A nanobody against the copper and silver efflux protein CusF

The site on CusF, a Cu/Ag efflux protein from Roseiarcus, poses a mixed chemical problem. Flexible, greasy methionines lie beside negatively charged glutamates, on a surface made of strands and loops. A binder has to cover the nonpolar side chains without leaving charges or backbone groups stranded, away from water and without a partner.

Target sequence: MRRLRPVAMAIVALGLATSLAGGQEATSGIFAGHGRVEAVAPGTGALTIVHDDIEGFMPAMEMMYKVKTPDLSRDLRPGDAIDFKIDASTYTVIQVTRVLGAK

Starting nanobody sequence: QVQLQESGGGLVQAGGSLRLSCKASGIAVSSVGVTWYRQAPGKERELVALISRLGSTFTVDSVKGRFTISRDNVQNTVYLEMNNLKPEDTAVYYCNAKDYRLVEEYWGQGTQVTVSS

The predicted pose of the binder on its target:
Amino acid sequence: MRRLRPVAMAIVALGLATSLAGGQEATSGIFAGHGRVEAVAPGTGALTIVHDDIEGFMPAMEMMYKVKTPDLSRDLRPGDAIDFKIDASTYTVIQVTRVLGAK
Amino acid sequence: QVQLQESGGGLVQAGGSLRLSCKASGIAVSSVGVTWYRQAPGKERELVALISRLGSTFTVDSVKGRFTISRDNVQNTVYLEMNNLKPEDTAVYYCNAKDYRLVEEYWGQGTQVTVSS
């Protein structure tokens, strides 16, 4: 999850229970998404992504996500098409691959 | 200077409704993503609903079907309409605005919602 300021007021990412999670009123699990990088936050590596519908988790929208480690987004630039995986319980990108040749 | 001011909180019976308002100044709500968070005593702050800069919305499953986020660009205000309130919805509700391009965010001061059984 991106923070516009690197302050401790980060988004608390709670997902809704699927049949597996059931608790916490939050979505859990790993979801696959596709989108285009809009911005990469300096320092934290948080990704702003304009993405397609992420079935079962998030509709198509522009959203900032945290990254599990800054290395995941180090080589990404605005305009890159990406496939990615999100941990829904934390709103965190845990895997990202640049899609070459995509529109 | 950017400011967000929440209002509309209060005490309500279970099953009741409230509408929270987040009035912005110093930014246009149409130019940012706006998120409602809540924090109950002793718990971490959690995301409740968001509306993206372009108007797409997301609500967490625990409130889906009960809470609706919306935006009024003329009033420069984002709303959280809360229906069928439950005691577990009791929390301080915070408005947050994110300028995704500049990676800047702003917080309101919070408004208390208390749902009695």
């Amino acid at each position: 999850m991106r923070r516009l300021r690197p302050v401790a007021m980060a988004i608390v990412a709670l997902g809704l229970a699927t049949s597996l999670a059931g608790g916490q009123e939050a979505t859990s699990g790993i979801f696959a998404g596709h989108g285009r990088v809009e911005a990469v936050a300096p320092g934290t590596g948080a990704l702003t992504i304009v993405h397609d519908d992420i079935e079962g988790f998030m509709p198509a929208m522009e959203m900032m996500y945290k990254v599990k480690t800054p290395d995941l987004s180090r080589d990404l630039r605005p305009g890159d098409a990406i496939d990615f995986k999100i941990d829904a319980s934390t709103y965190t990108v845990i895997q990202v691959t640049r899609v070459l040749g995509a529109k | 200077q950017v400011q967000l001011q929440e209002s509309g909180g209060g005490l309500v019976q279970a099953g009741g409704s409230l509408r929270l308002s987040c009035k912005a100044s110093g930014i246009a709500v149409s130019s940012v993503g706006v998120t409602w968070y809540r924090q109950a005593p002793g718990k971490e702050r959690e995301l409740v609903a968001l509306i993206s800069r372009l108007g797409s919305t997301f609500t967490v499953d625990s409130v889906k079907g009960r809470f609706t986020i919306s935006r009024d660009n003329v009033q420069n205000t984002v709303y959280l309409e809360m229906n069928n309130l439950k005691p577990e919805d009791t929390a301080v509700y915070y408005c947050n605005a994110k300028d995704y391009r500049l990676v800047e965010e702003y917080w309101g001061q919070g408004t208390q919602v208390t749902v009695s059984s």

Residues are numbered sequentially along each chain, not by an antibody scheme. All structures and binding changes here are computed, and none is confirmed by measurement. The nanobody meets the target mainly through its CDR2 and CDR3 loops. Each variant is made from the baseline, the best design so far, and compared with it.

For the variant with methionine in place of Asp99, the interface is predicted to bind about as well as before. Neither side chain at this CDR3 position keeps a steady contact with the target, which may explain the indifference, although the pose shifts. The starting design remains the baseline.

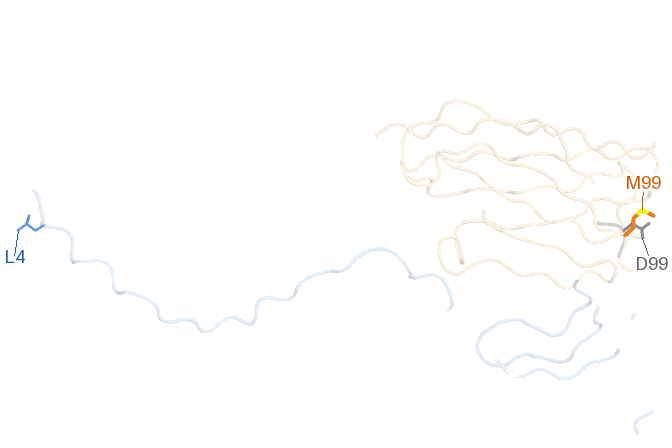
Methionine in place of Asp99 near target Leu4, with the old side chain gray, the new one orange and target residues blue. The close-ups each come from a single predicted structure, whose polar contacts are dashed; the text follows the consensus of the predictions, so the two can differ.

The binder is modified with valine in place of Phe58, and its predicted affinity falls. In CDR2, the phenyl ring lies against target Phe57, Met58, Pro59 and Tyr91. The variant has no reliable pose, but a short, branched side chain probably cannot span this nonpolar patch.

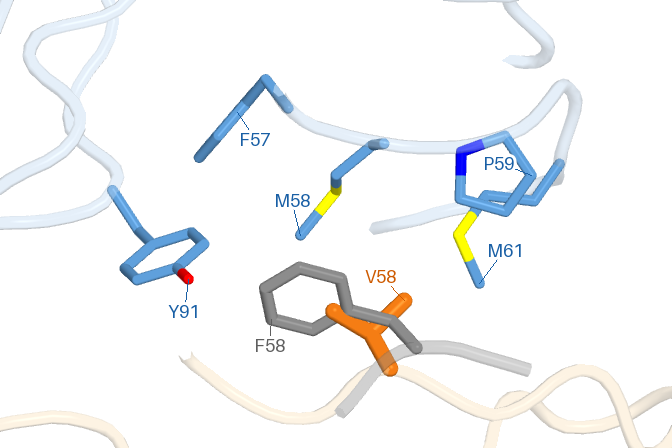
Valine in place of Phe58, with target Phe57, Met58, Pro59, Met61 and Tyr91.

If the binder is given phenylalanine in place of Lys98, it is expected to bind worse. This CDR3 lysine rests against target Met64. A rigid ring may fit poorly where a flexible chain lies, though the variant's placement is too uncertain to tell.

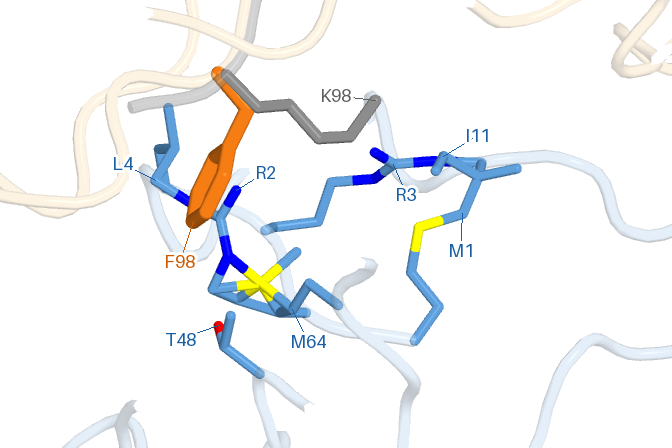
Phenylalanine in place of Lys98, laid onto the earlier pose, with target residues including Thr48 and Met64.

With phenylalanine in place of Arg53, leucine in place of Tyr100 and glutamine in place of Glu105, the interface is predicted to weaken. Arg53 in CDR2 forms a salt bridge with target Glu62, and Tyr100 in CDR3 covers target Thr48, Glu62, Met63 and Met64. Glu105 has no steady partner. Removing the charge pair or the ring could each be costly, but the mutations come together and yield no dependable pose.

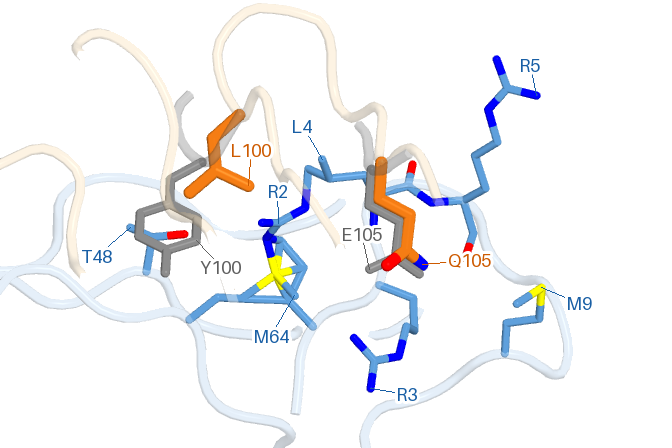
Leucine in place of Tyr100 and glutamine in place of Glu105, laid onto the earlier pose, with target residues including Thr48 and Met64.

Phenylalanine goes in place of Ser56, and the computed affinity drops. The small CDR2 serine sits against target Met61. Methionine often packs well with aromatic rings, so the difficulty may be room, though the model cannot place this variant with confidence.

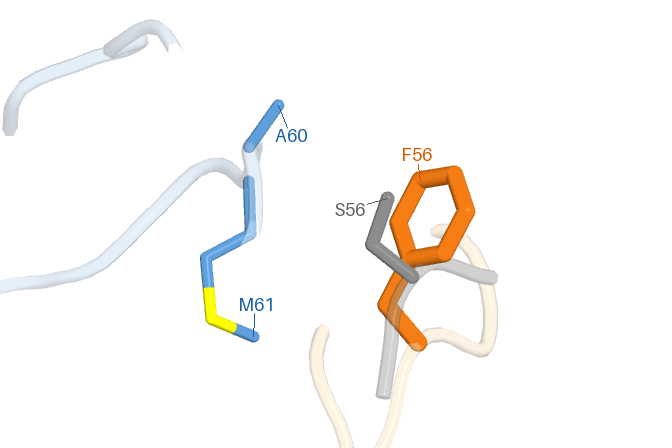
Phenylalanine in place of Ser56, with target Ala60 and Met61.

Given leucine in place of Lys98 and tryptophan in place of Tyr100, the binder is expected to hold the target less well. Both original residues touch target Met64, and no trustworthy pose emerges for their replacements. Extra nonpolar surface does not appear sufficient here, and the starting design is still the baseline.

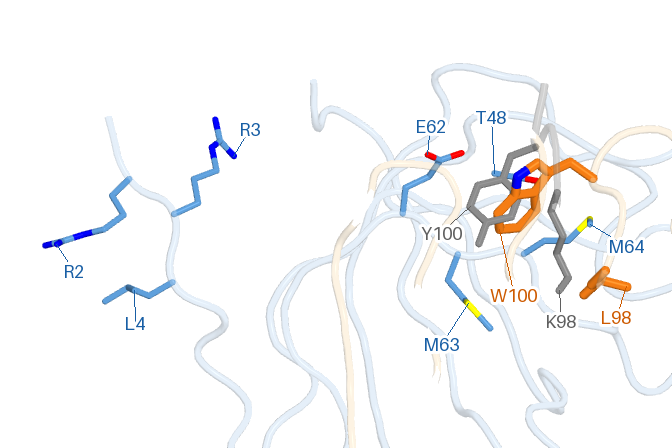
Tryptophan in place of Tyr100 and leucine in place of Lys98, with target residues including Thr48, Glu62, Met63 and Met64.

For the variant with aspartate in place of Ser52, the interface is predicted to bind far better. The CDR2 serine only grazes target Met61 and Glu62. In a shifted pose, aspartate packs against both and hydrogen bonds to the Glu62 backbone. An acid beside a glutamate looks unpromising, but a carboxylate can accept a bond from a backbone NH, which plausibly anchors the loop. This variant becomes the baseline.

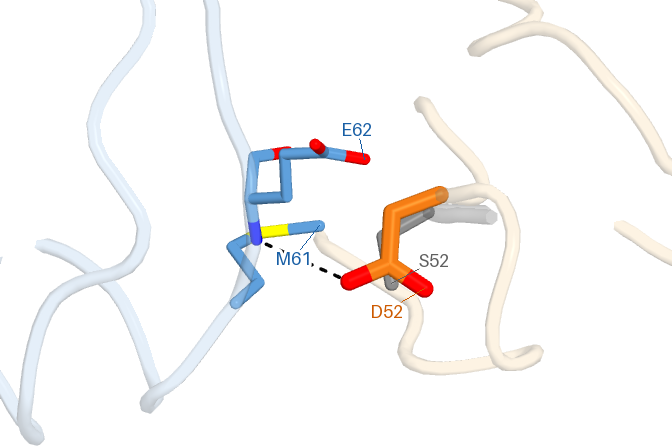
Aspartate in place of Ser52, with target Met61 and Glu62.

The binder takes valine in place of Leu50, and its predicted affinity rises. Leucine at this CDR2 position touches target Met61 and Met63, while valine touches only Met61. The contacts do not explain the gain, though a smaller side chain might let the surfaces settle closer. Val50 joins Asp52 in the baseline.

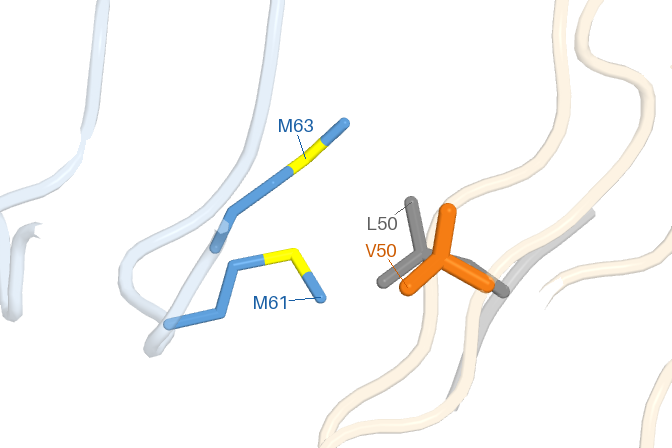
Valine in place of Leu50, with target Met61 and Met63.

If tyrosine is put in place of each of Val50, Arg53 and Ser56, the binder is expected to bind far worse. The mutations remove the salt bridge to target Glu62 and put large rings where small residues meet target Met61. Crowding and lost charge pairing are both plausible, but there is no reliable pose to inspect.

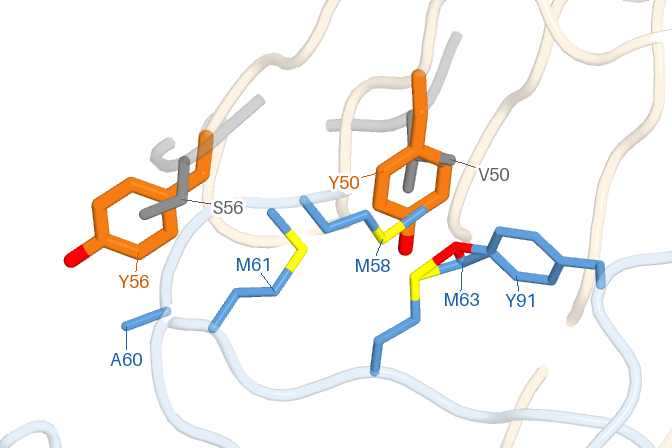
Tyrosine in place of Val50 and of Ser56, with target Met58, Ala60, Met61, Met63 and Tyr91.

With isoleucine in place of Phe58, the modelled interface binds far worse. In this baseline the ring reaches target Met61 as well as Phe57, Met58, Pro59 and Tyr91. The variant's pose is uncertain, but isoleucine is amply hydrophobic, so the loss suggests that a flat shape matters.

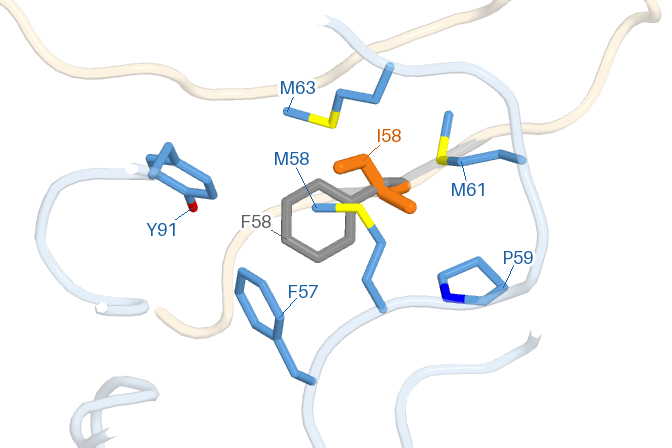
Isoleucine in place of Phe58, laid onto the earlier pose, with target Phe57, Met58, Pro59, Met61, Met63 and Tyr91.

The binder receives arginine in place of Leu54, valine in place of Ser56 and leucine in place of Arg101, and its computed affinity rises. Arg54 brushes target Ala60, Met61 and Glu62, and Val56 keeps the Met61 contact. In CDR3, Leu101 packs against target Glu38, where arginine had no steady partner. Neighboring Tyr100 gains packing on target Met63 and hydrogen bonds involving its own backbone with target Thr48 and the backbone of target Glu62. CDR3 seems better seated, though no single mutation can be credited. All three enter the baseline.

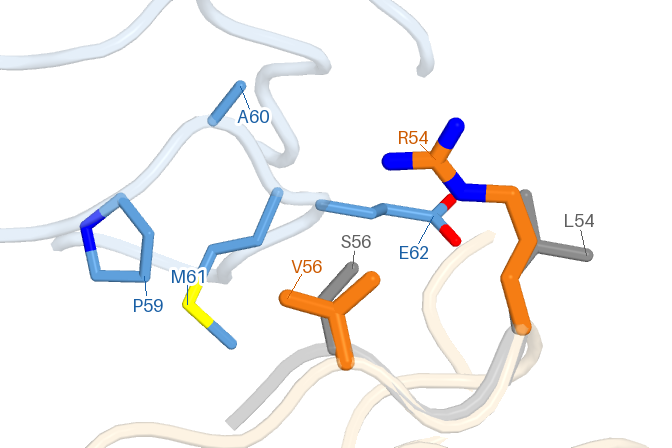
Valine in place of Ser56 and arginine in place of Leu54, with target Pro59, Ala60, Met61 and Glu62.

Given lysine in place of Arg54 and valine in place of Phe58, the binder is expected to bind far worse. Lysine loses arginine's light touch on the target. Valine still meets target Met58, Pro59 and Met61 but misses Phe57 and Tyr91. That lost aromatic packing is the likelier cause, since this valine also fares poorly alone.

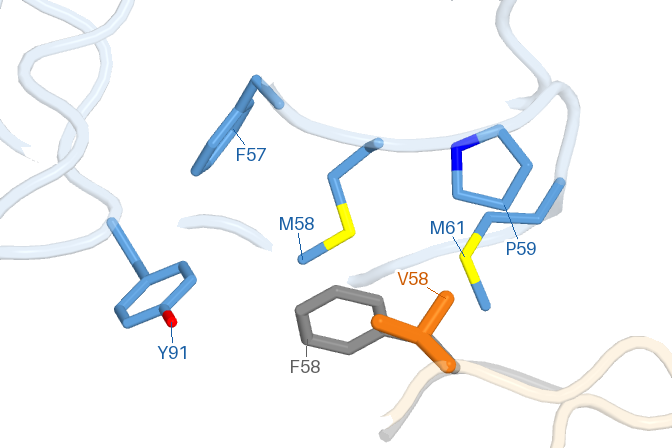
Valine in place of Phe58, with target Phe57, Met58, Pro59, Met61 and Tyr91.

For the variant with asparagine in place of Tyr100, predicted binding is weaker. Asparagine hydrogen bonds to target Thr48 and Glu62 but leaves Met63 and Met64. Binder Leu101 loses target Glu38, and binder Val103 trades target Ala39 and Ala46 for Pro42. Polar bonds apparently cannot make up for the ring's packing.

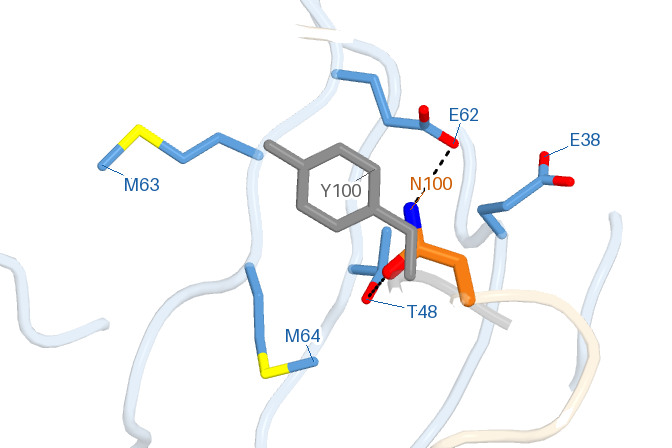
Asparagine in place of Tyr100, with target Glu38, Thr48, Glu62, Met63 and Met64.

The binder is modified with phenylalanine in place of Arg54, arginine in place of Phe58 and asparagine in place of Leu101, and its predicted affinity falls sharply. Phe54 packs on target Glu62. Arg58 hydrogen bonds to the backbone of target Phe57 but gives up Met61 and Tyr91. Asn101 loses target Glu38, and binder Tyr100 loses its hydrogen bonds. The damage appears spread over both loops.

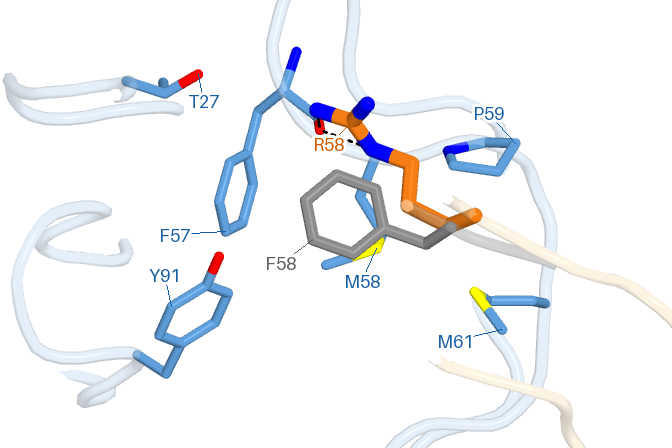
Arginine in place of Phe58, with target Thr27, Phe57, Met58, Pro59, Met61 and Tyr91.

If the binder is given asparagine in place of Asp52, isoleucine in place of Phe58 and leucine in place of Tyr100, it is predicted to bind far worse. The pose shifts, though Asn52 keeps the bond to the backbone of target Glu62. Ile58 picks up target Met63 but loses Phe57, Pro59 and Tyr91, and Leu100 no longer reaches target Met63 or Met64. Losing both rings probably matters most, and asparagine cannot be judged separately.

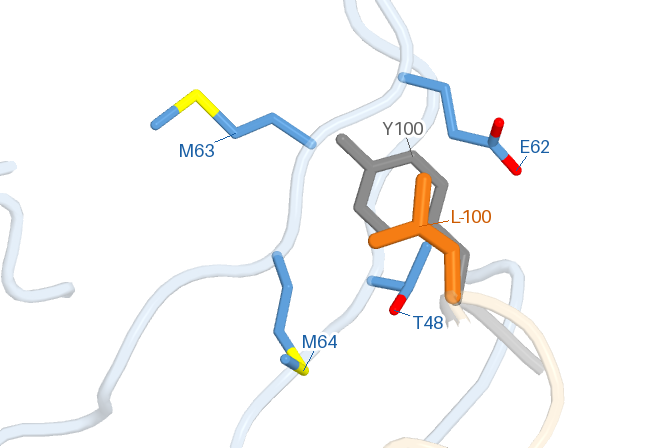
Leucine in place of Tyr100, with target Thr48, Glu62, Met63 and Met64.

With arginine in place of both Tyr100 and Leu101, the computed interface binds far worse. In a shifted pose, Arg100 leaves the tyrosine's site to lie against target Glu38, while Arg101 finds no steady partner. Binder Val103 also loses target Ala46 and Met64. Positive charge near glutamates seems a poor trade for nonpolar packing.

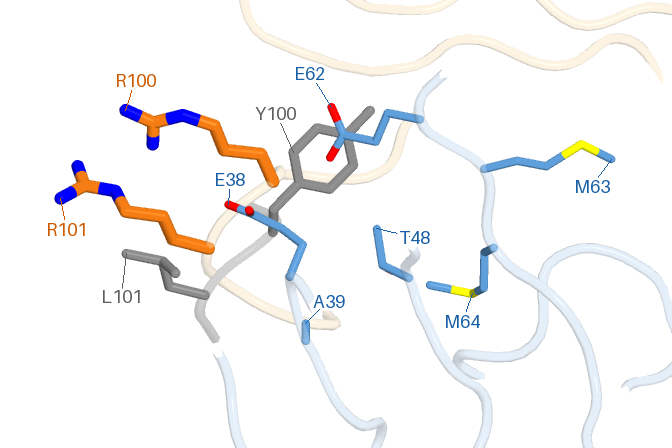
Arginine in place of Tyr100 and of Leu101, with target Glu38, Ala39, Thr48, Glu62, Met63 and Met64.

Tyrosine goes in place of Arg53, and the predicted affinity drops steeply. In this baseline, arginine forms salt bridges with target Glu38 and Glu62, whereas tyrosine merely rests against Glu62. Binder Tyr100 also loses its hydrogen bonds and its packing on target Met63. This single mutation suggests that the charge pairing matters and helps hold CDR3 in position.

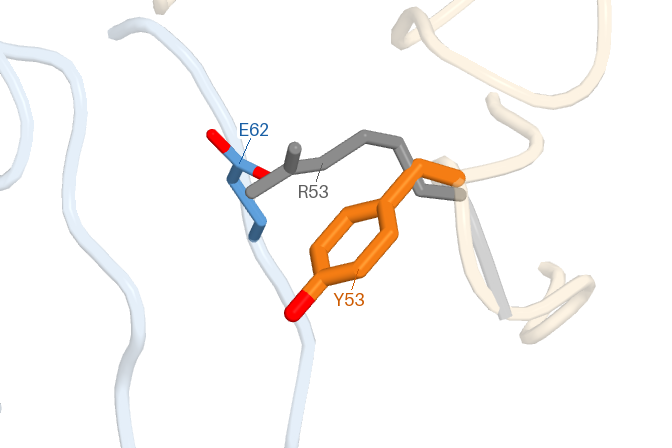
Tyrosine in place of Arg53, with the old binder laid onto the new pose, beside target Glu62.

Given histidine in place of Phe58 and phenylalanine in place of Tyr100, the binder is expected to bind better. His58 gives up target Pro59 but still packs on Phe57, Met58, Met61 and Tyr91, adding hydrogen bonds to Tyr91 and the Phe57 backbone. Phe100 lacks the bond to the target Glu62 backbone but keeps the packing and its own backbone bond to Thr48. Binder Val56 gains target Pro59 and binder Glu105 gains Met64, while Val50 leaves Met61. Keeping both rings while adding polar partners may explain the gain. Both mutations enter the baseline.

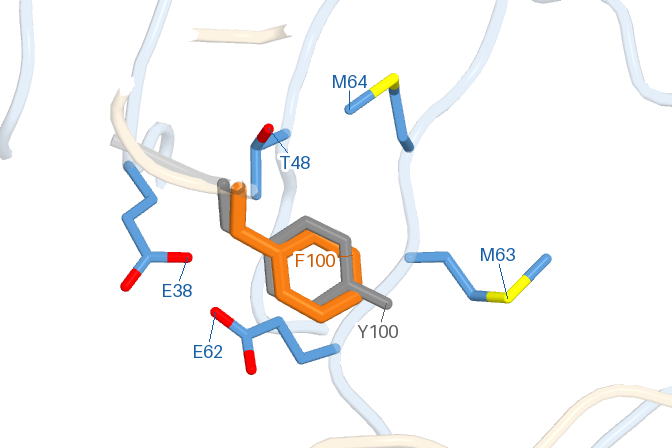
Phenylalanine in place of Tyr100, with target Glu38, Thr48, Glu62, Met63 and Met64.

For the variant with serine in place of Val56, phenylalanine in place of His58 and arginine in place of Leu101, the interface is predicted to bind worse. Ser56 loses target Pro59, Phe58 regains it but lacks histidine's hydrogen bonds, and Arg101 loses target Glu38. The pose shifts, and binder Phe100 lets go of target Met63 and its bond to Thr48. These reversions appear costly as a group, and the baseline stands.

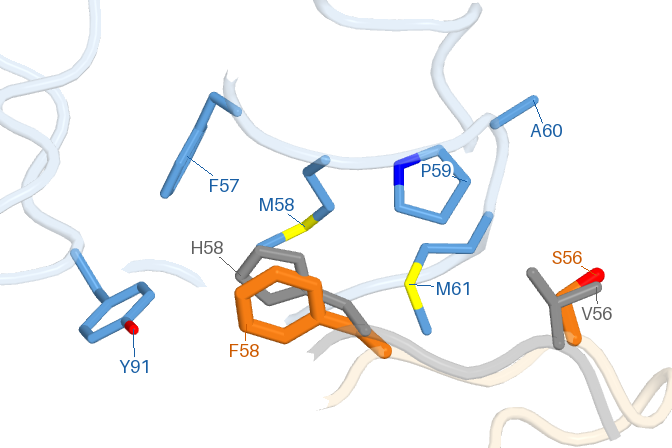
Phenylalanine in place of His58 and serine in place of Val56, with target Phe57, Met58, Pro59, Ala60, Met61 and Tyr91.

The best design overall carries Val50, Asp52, Arg54, Val56, His58, Phe100 and Leu101. It has a confidently modelled interface and is predicted to bind far better than the start.

Final nanobody sequence: QVQLQESGGGLVQAGGSLRLSCKASGIAVSSVGVTWYRQAPGKERELVAVIDRRGVTHTVDSVKGRFTISRDNVQNTVYLEMNNLKPEDTAVYYCNAKDFLLVEEYWGQGTQVTVSS

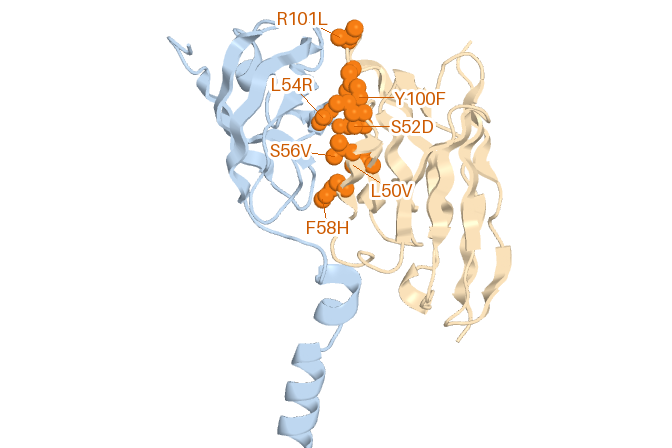
The final complex, with the target pale blue, the binder pale orange and side chains that differ from the start as orange spheres.

Against this target, the predictions favor two flat rings of moderate size. Binder position 58 needs one against target Phe57, Met58, Met61 and Tyr91, and position 100 needs one over target Thr48 and Glu62 through Met64. Histidine and phenylalanine are the best pair seen. Between the rings, the predictions favor aspartate at 52, bonding to the target Glu62 backbone, and arginine at 53, pairing with target Glu38 and Glu62.

Around this core, the favored residues are compact: valine at 50 and, on evidence from grouped mutations only, valine at 56 and leucine at 101. Binder Lys98 and the unvaried Val103 complete the cover of target Met64 and the strand around Ala41. The changes to avoid are aliphatic or charged replacements for either ring, loss of Arg53, and bulky aromatics at 56 or 98.